Designing a minibinder against the ferric uptake regulation protein FUR

The target is the ferric uptake regulation protein FUR from Clostridiaceae.

Target sequence: MNIQLLLRQNGLKITKPRETILAILREADHGMDAEWIREQAVLRGIYINLSTVYRTLDLLEELNILEKFDLGDHRYNYVLKKDHHRHTLTCEICHKSVDMDCPMTKIEELINRETGFSIKEHHLELKGVCRECAQKKERNASSQKKGA

Starting binder sequence: GDEELDRAFDELYAESLERMEQNDEIDLKRASRRVRPLLRKELRENRAEYREEARDAREEAESPEELRQALEDLADEKEAVIPRVLRYLERRQ

Structure prediction before any mutation:
């Protein structure tokens, strides 16, 4: 992941705090809270005030670069979304396609909490029928049942 | 023009900084004695960031109305996170 390119593509100025926070999140194998992120920056010799950390995390989450998880104690963990994990769903009947964000970020966080495993790689292959084709099939089946 | 934008900037920039300073004083009074110096440092940096980003907003604005909205949003954004900072500092002390 190229952090500077990511920032430019989202219309964000490249600043040392933003680069540092994203680098820390890139290296993380689990969700991190704002205070932990700030501590990791200090260990790297980079001071970032807490308000900057909070605002940066909120901004990146709003831009769909991070995912925020409420852990039940008014604390939030943040995980870098894997933009390379967008999936294309192609209807098996009409062949129309829809892109979606990969859902595995939430699932990987759950697996880490439950088992302690850090997921390094996943493969997801999806087959299905779009809503329009599914509704058309149900409507046809209902009409044949009634009309027959 | 530029002159109209400069006048709007000067007025709202000063107004926003005065408001932020007043709110900062309230937050400092709420902070414990041990936390106050740490919070003061955070608030100073927060105002410094407002000043820098406000100048960027001036350069990008195309009208006084757009500039006013941008500066008001910026000040609100800078102030919105201070309660989280205060709660964190109090927990660590």
């Amino acid at each position: 992941m190229n952090i500077q390119l990511l920032l430019r593509q989202n219309g964000l100025k490249i600043t040392k705090p933003r680069e540092t926070i994203l680098a820390i999140l890139r290296e993380a194998d689990h969700g991190m809270d704002a205070e932990w992120i700030r501590e990791q920056a200090v260990l790297r010799g980079i001071y970032i005030n807490l308000s900057t950390v909070y605002r940066t995390l909120d901004l990146l989450e709003e831009l769909n670069i991070l995912e925020k998880f409420d852990l039940g104690d008014h604390r939030y963990n943040y995980v870098l979304k894997k933009d390379h994990h967008r999936h294309t769903l192609t209807c098996e009947i009409c062949h129309k396609s829809v892109d979606m964000d990969c859902p595995m970020t939430k699932i990987e966080e759950l697996i880490n909490r439950e088992t302690g495993f850090s997921i390094k790689e996943h493969h997801l292959e999806l087959k299905g029928v779009c809503r329009e084709c599914a509704q058309k099939k149900e409507r046809n089946a209902s009409s044949q049942k009634k009309g027959a | 023009g530029d002159e109209e934008l400069d006048r709007a900037f000067d007025e709202l920039y000063a107004e926003s900084l005065e408001r932020m300073e007043q709110n900062d004083e309230i937050d400092l009074k709420r902070a414990s004695r041990r936390v106050r110096p740490l919070l003061r440092k955070e608030l100073r940096e927060n105002r410094a960031e407002y000043r820098e980003e406000a100048r960027d907003a001036r350069e990008e604005a195309e009208s006084p109305e757009e500039l006013r909205q941008a500066l008001e949003d910026l000040a609100d954004e800078k102030e919105a996170v201070i309660p989280r900072v205060l709660r964190y500092l109090e927990r660590r002390q």

All structures and outcomes here are predictions of the interface, and none has been checked by experiment.

Problem 1. The starting design is the first running best. How does it respond to R84K, in the binder's third helix?

Solution. Computed binding goes down. Lysine keeps the positive charge but offers fewer hydrogen-bond donors than arginine. Neither the start nor the mutant can be placed reliably on the target, however, so no contact explains the drop. The mutation is discarded.

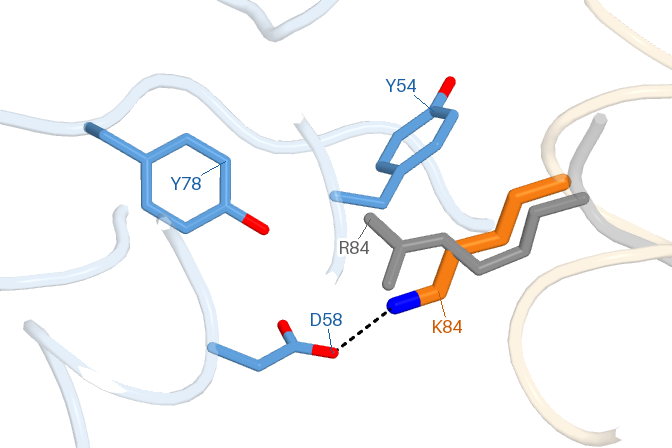
R84K beside target Y54, D58 and Y78, with the old side chain gray, the new one orange and target residues blue. These views use one predicted model apiece and draw its polar contacts as dashes; the description keeps to bonds found in a majority of the models.

Problem 2. What does L89A, near the end of the third helix, do to the starting design?

Solution. The modelled interface deteriorates. Alanine removes most of a hydrophobic side chain, but with the binder's placement still uncertain, the cause cannot be traced. The start remains the running best.

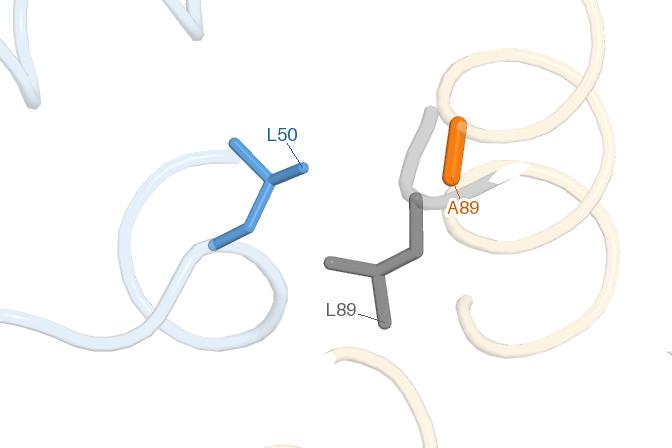
L89A with target L50.

Problem 3. What happens when E42L and N46D, both in the second helix, are combined with R84K?

Solution. The mutant is predicted to bind more weakly than the start. It has no dependable pose from which to read contacts, and the result cannot be divided among the three mutations. None is kept.

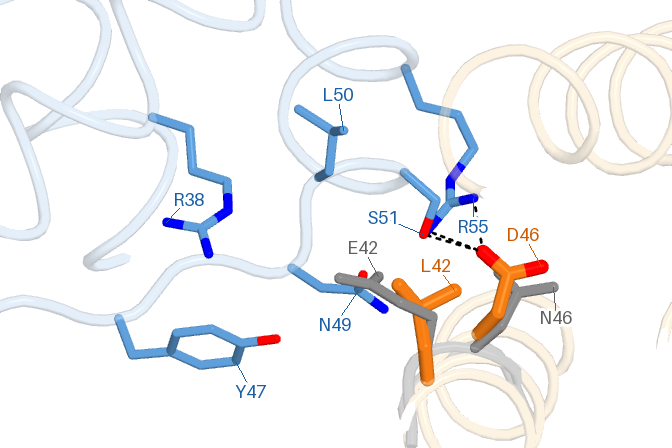
E42L and N46D with target R38, Y47, N49, L50, S51 and R55.

Problem 4. How does the start fare with K41D, E42L and N46W, all in the second helix?

Solution. Computed binding falls. The set reverses one charge, removes another and adds a large aromatic ring, yet the binder still finds no convincing site. Contacts offer no explanation, and the start stays.

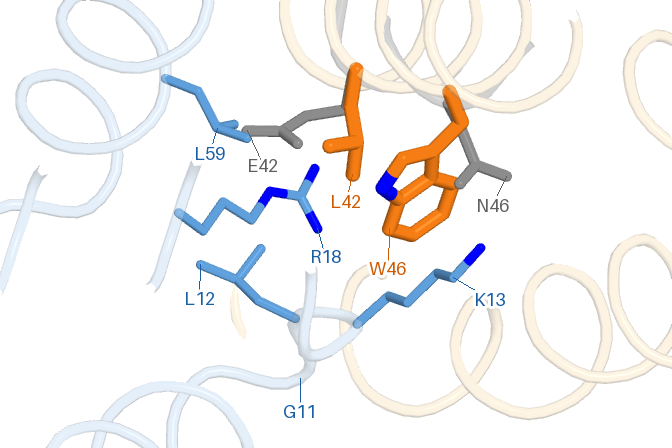
E42L and N46W with target G11, L12, K13, R18 and L59, the old binder laid onto the new pose.

Problem 5. What follows from R87A, in the third helix?

Solution. The modelled interface is about as good as before. The short alanine makes no consistent contact with the target, and the uncertain starting pose leaves the arginine's role unknown. R87 is retained.

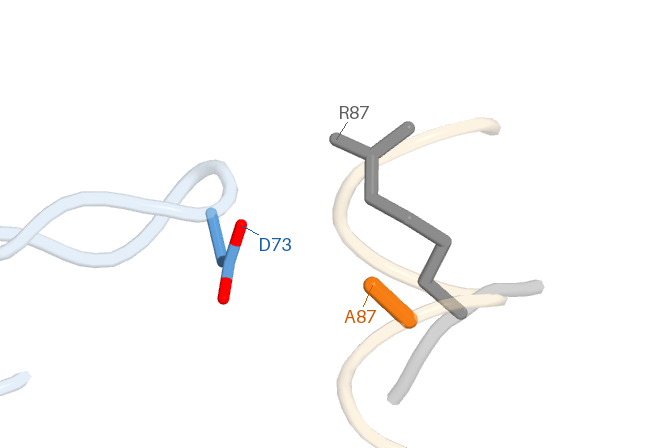
R87A with target D73.

Problem 6. How does the start respond to E42L and N46D together with K78Y, in the third helix?

Solution. The modelled interface improves, and the binder now has a defined pose. Its D46 hydrogen-bonds to target N49 and S51 and forms a salt bridge with target R55. Binder Y78 rests against that same arginine, while L42 only grazes target N49. A carboxylate and an aromatic ring plausibly suit R55 better than a neutral amide and a positive lysine, although this mutant alone cannot assign the credit. All three mutations enter the running best.

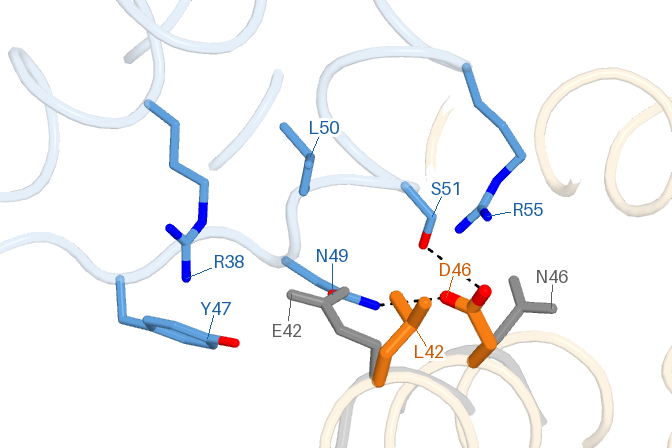
E42L and N46D with target R38, Y47, N49, L50, S51 and R55.

Problem 7. What does R84K do in this new background?

Solution. Computed binding goes down sharply. Binder R84 lies against target Y54, forms a salt bridge with target D58 and hydrogen-bonds to the target's Y78. With lysine, the pose becomes unreliable. Charge alone is evidently not enough, and arginine's broad, flat guanidinium group is probably needed to serve several partners at once. R84 stays.

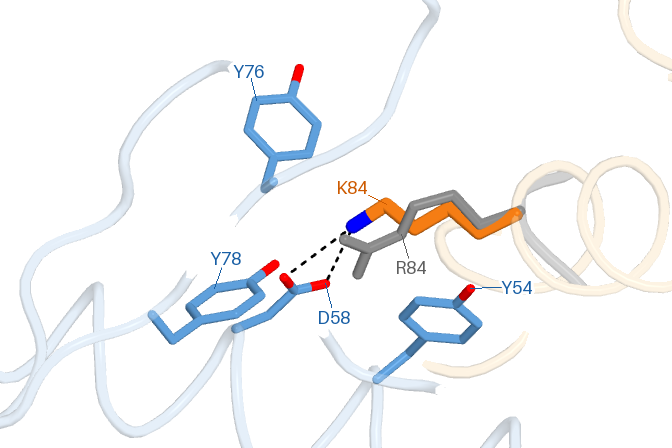
R84K with target Y54, D58, Y76 and Y78.

Problem 8. How does the running best take the charge reversal D46K?

Solution. It is predicted to bind far more weakly. The aspartate engages target N49, S51 and R55, whereas the lysine mutant has no trustworthy placement. Lysine cannot accept hydrogen bonds through its side chain and would bring positive charge toward R55, which likely explains the loss. D46 is kept.

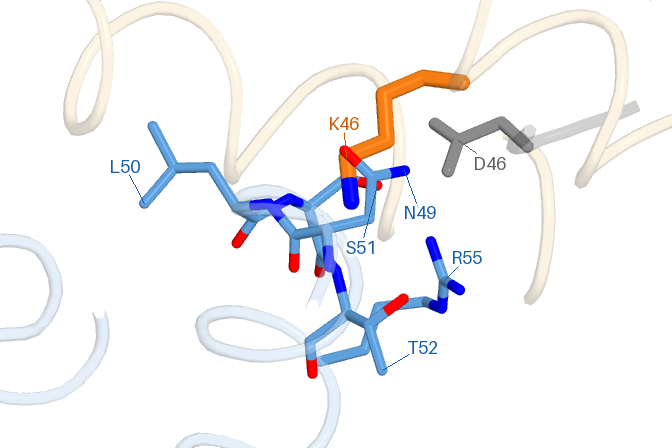
D46K with target N49, L50, S51, T52 and R55, the mutant laid onto the earlier design's pose.

Problem 9. What is the effect of P37E, in the second helix?

Solution. Computed binding goes up. Neither residue touches the target consistently, but contacts shift elsewhere. Binder R84 gains packing against target Y76, R87 forms a salt bridge with target D73, and R91 hydrogen-bonds to the backbone of D73. Binder K41 loses a hydrogen bond to target Y47. Proline disrupts helical hydrogen bonding, so replacing it may let the helices seat better. P37E joins the running best.

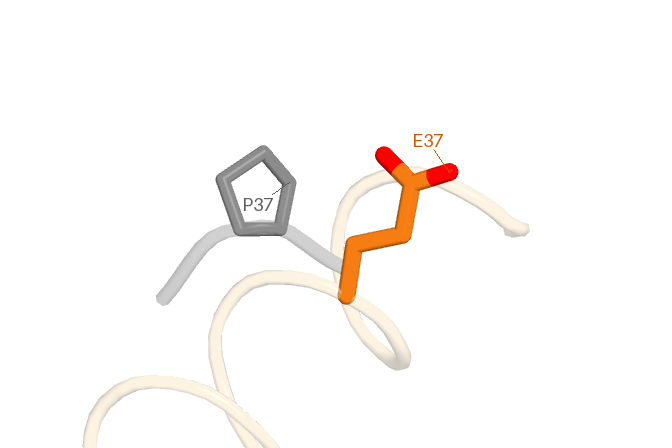
P37E, with the old binder laid onto the new pose and no target residue near enough to draw.

Problem 10. How does D46Y compare with the running best?

Solution. The modelled interface deteriorates badly. The aspartate's links to target N49, S51 and R55 give way to an uncertain pose. Tyrosine can hydrogen-bond, but it is bulky and uncharged, so like lysine it seems a poor substitute for a compact acid. The mutant is set aside.

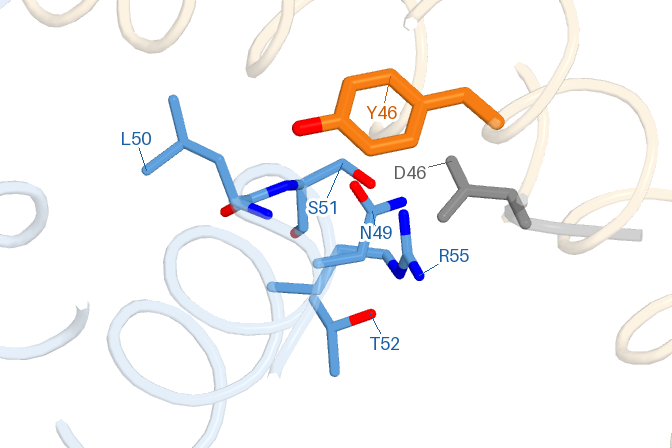
D46Y with target N49, L50, S51, T52 and R55, the mutant laid onto the earlier design's pose.

Problem 11. What does L89A do to the current running best?

Solution. This time the mutant is predicted to bind more tightly. Position 89 makes no lasting target contact with either side chain. Elsewhere, a backbone hydrogen bond to target N49 passes from binder L42 to E45, which hints at a small repositioning but does not explain the gain. The same mutation hurt the starting design, so its effect depends on the background. L89A is carried forward.

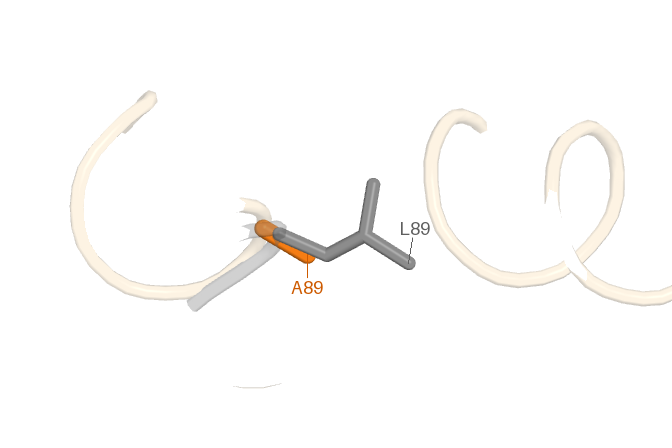
L89A, with no target residue near enough to draw.

Problem 12. What comes of L12K, in the binder's first helix?

Solution. The modelled interface improves. Position 12 stays out of regular contact with the target, yet binder L42 now packs against target L50, and binder R87 gains a hydrogen bond to target H74. The benefit is presumably indirect, perhaps through the way the helices settle together. The mutant becomes the running best.

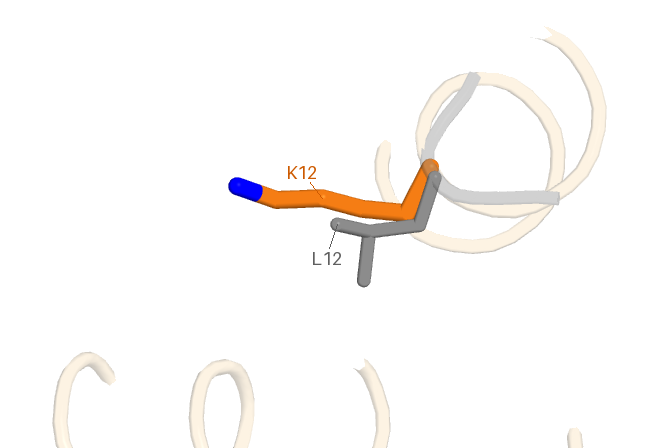
L12K, with no target residue near enough to draw.

Problem 13. What happens when Y78K restores the binder's original lysine?

Solution. Computed binding drops steeply. The tyrosine both lies against target R55 and hydrogen-bonds to it, and with lysine the binder loses its defined placement. An aromatic ring pairs well with a guanidinium group, whereas another positive charge would be expected to repel it. This single reversion shows that binder Y78 matters in its own right, and it stays.

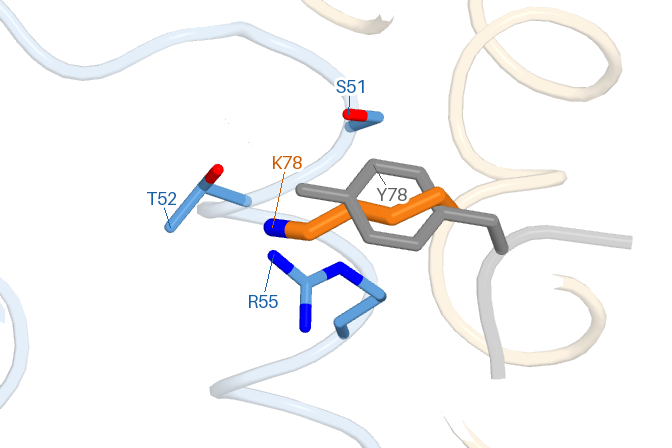
Y78K with target S51, T52 and R55, the mutant laid onto the earlier design's pose.

Problem 14. How does L74V, in the third helix, affect the running best?

Solution. Computed binding is essentially unchanged. Leucine only brushes target R55, and the shorter valine makes no persistent contact, so that light touch appears to contribute little. The running best keeps L74.

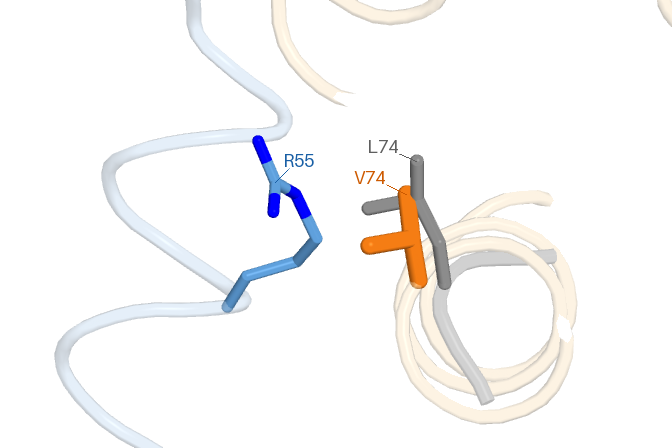
L74V with target R55.

Problem 15. What is the result of returning to the original asparagine with D46N?

Solution. The mutant is predicted to bind much more weakly, and its pose is no longer dependable. In the running best, D46 hydrogen-bonds to target S51, although its earlier salt bridge is no longer seen. Asparagine is nearly the same size but neutral. Taken with the lysine and tyrosine mutants, this suggests that the site needs the carboxylate itself, as a strong hydrogen-bond acceptor or as a negative charge near target R55. D46 remains.

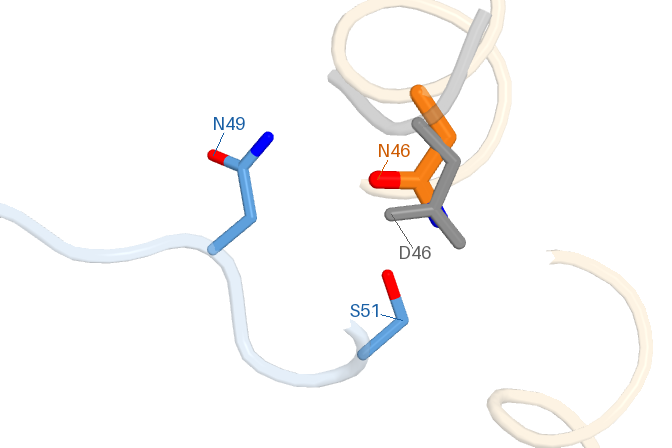
D46N with target N49 and S51, the mutant laid onto the earlier design's pose.

Problem 16. How does the running best fare with E53W, in the second helix?

Solution. The modelled interface deteriorates. Glutamate forms a salt bridge with target R55, while tryptophan only skims R55 and target T15. Binder E49 also loses its hydrogen bond to target N49. Although a ring suits R55 from binder position 78, glancing contact from here apparently cannot replace an ion pair. E53 is retained.

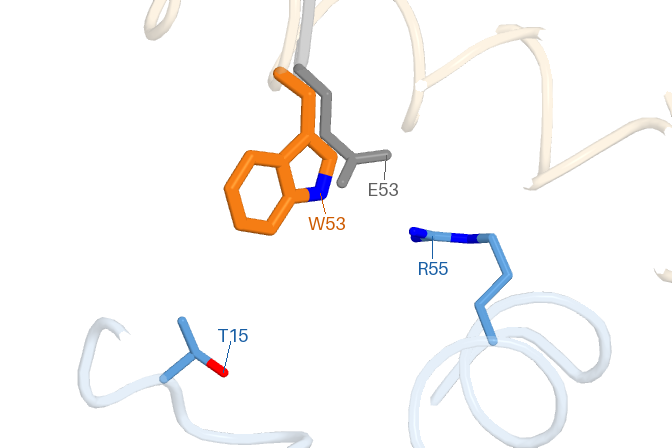
E53W with target T15 and R55.

Problem 17. What does Y88F, in the third helix, do?

Solution. The modelled interface holds roughly steady. Both rings sit against target E35 and L50, so the tyrosine hydroxyl seems dispensable. Binder L42 loses its packing with L50, at no clear cost. The running best keeps Y88.

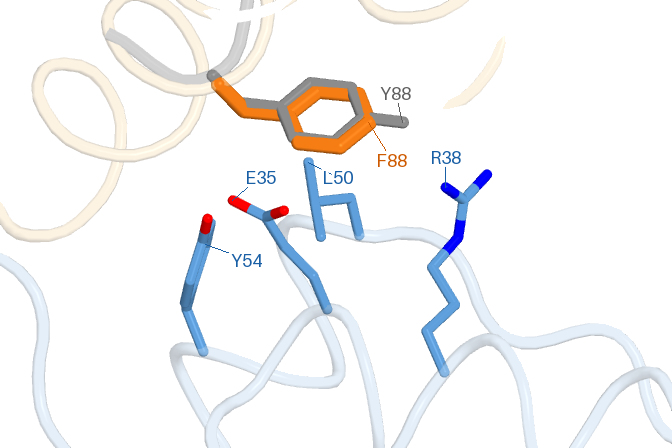
Y88F with target E35, R38, L50 and Y54.

The overall best is the mutant from Problem 12, carrying L12K, P37E, E42L, N46D, K78Y and L89A. It has a confidently modelled interface and is predicted to bind far more tightly than the start.

Final binder sequence: GDEELDRAFDEKYAESLERMEQNDEIDLKRASRRVRELLRKLLREDRAEYREEARDAREEAESPEELRQALEDLADEYEAVIPRVLRYAERRQ

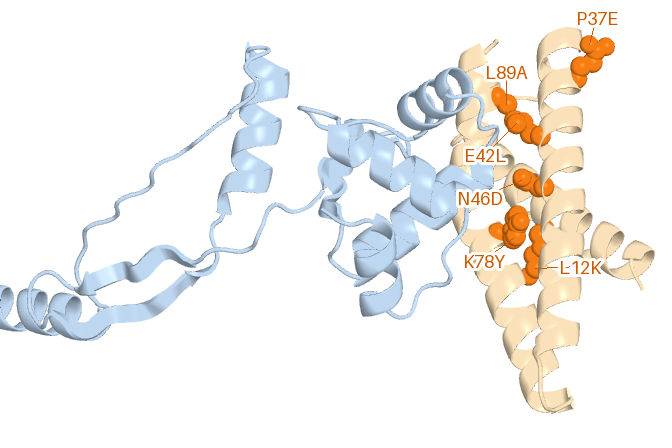
The whole final complex, with the target pale blue, the binder pale orange and side chains that differ from the start as orange spheres.

The predictions favor a binder that uses its second and third helices to grip the target helix running from L50 to D58. Target R55 is best met with acids and an aromatic ring: binder E53 and E77 form salt bridges with it, and binder Y78 packs against it and hydrogen-bonds to it. Nearby, position 46 needs a compact acid facing target S51. Position 84 needs arginine, which pairs with target D58 amid the target's Y54, H74, Y76 and Y78.

Around this core, the model places binder V81 and V85 against target S51 and Y54, and binder L42 against target L50, though none was tested alone. Either tyrosine or phenylalanine serves at position 88. Further salt bridges join binder E60, R87 and R91 to target K13, D73 and E35, respectively. Once a pose is established, the predictions also favor E37, A89 and K12, away from the contact surface.

The choices to avoid, by these predictions, are lysine at binder positions 46, 78 and 84, asparagine or tyrosine at 46, and tryptophan at 53. Even swaps that look conservative, such as arginine to lysine or aspartate to asparagine, can cost the binder its modelled pose.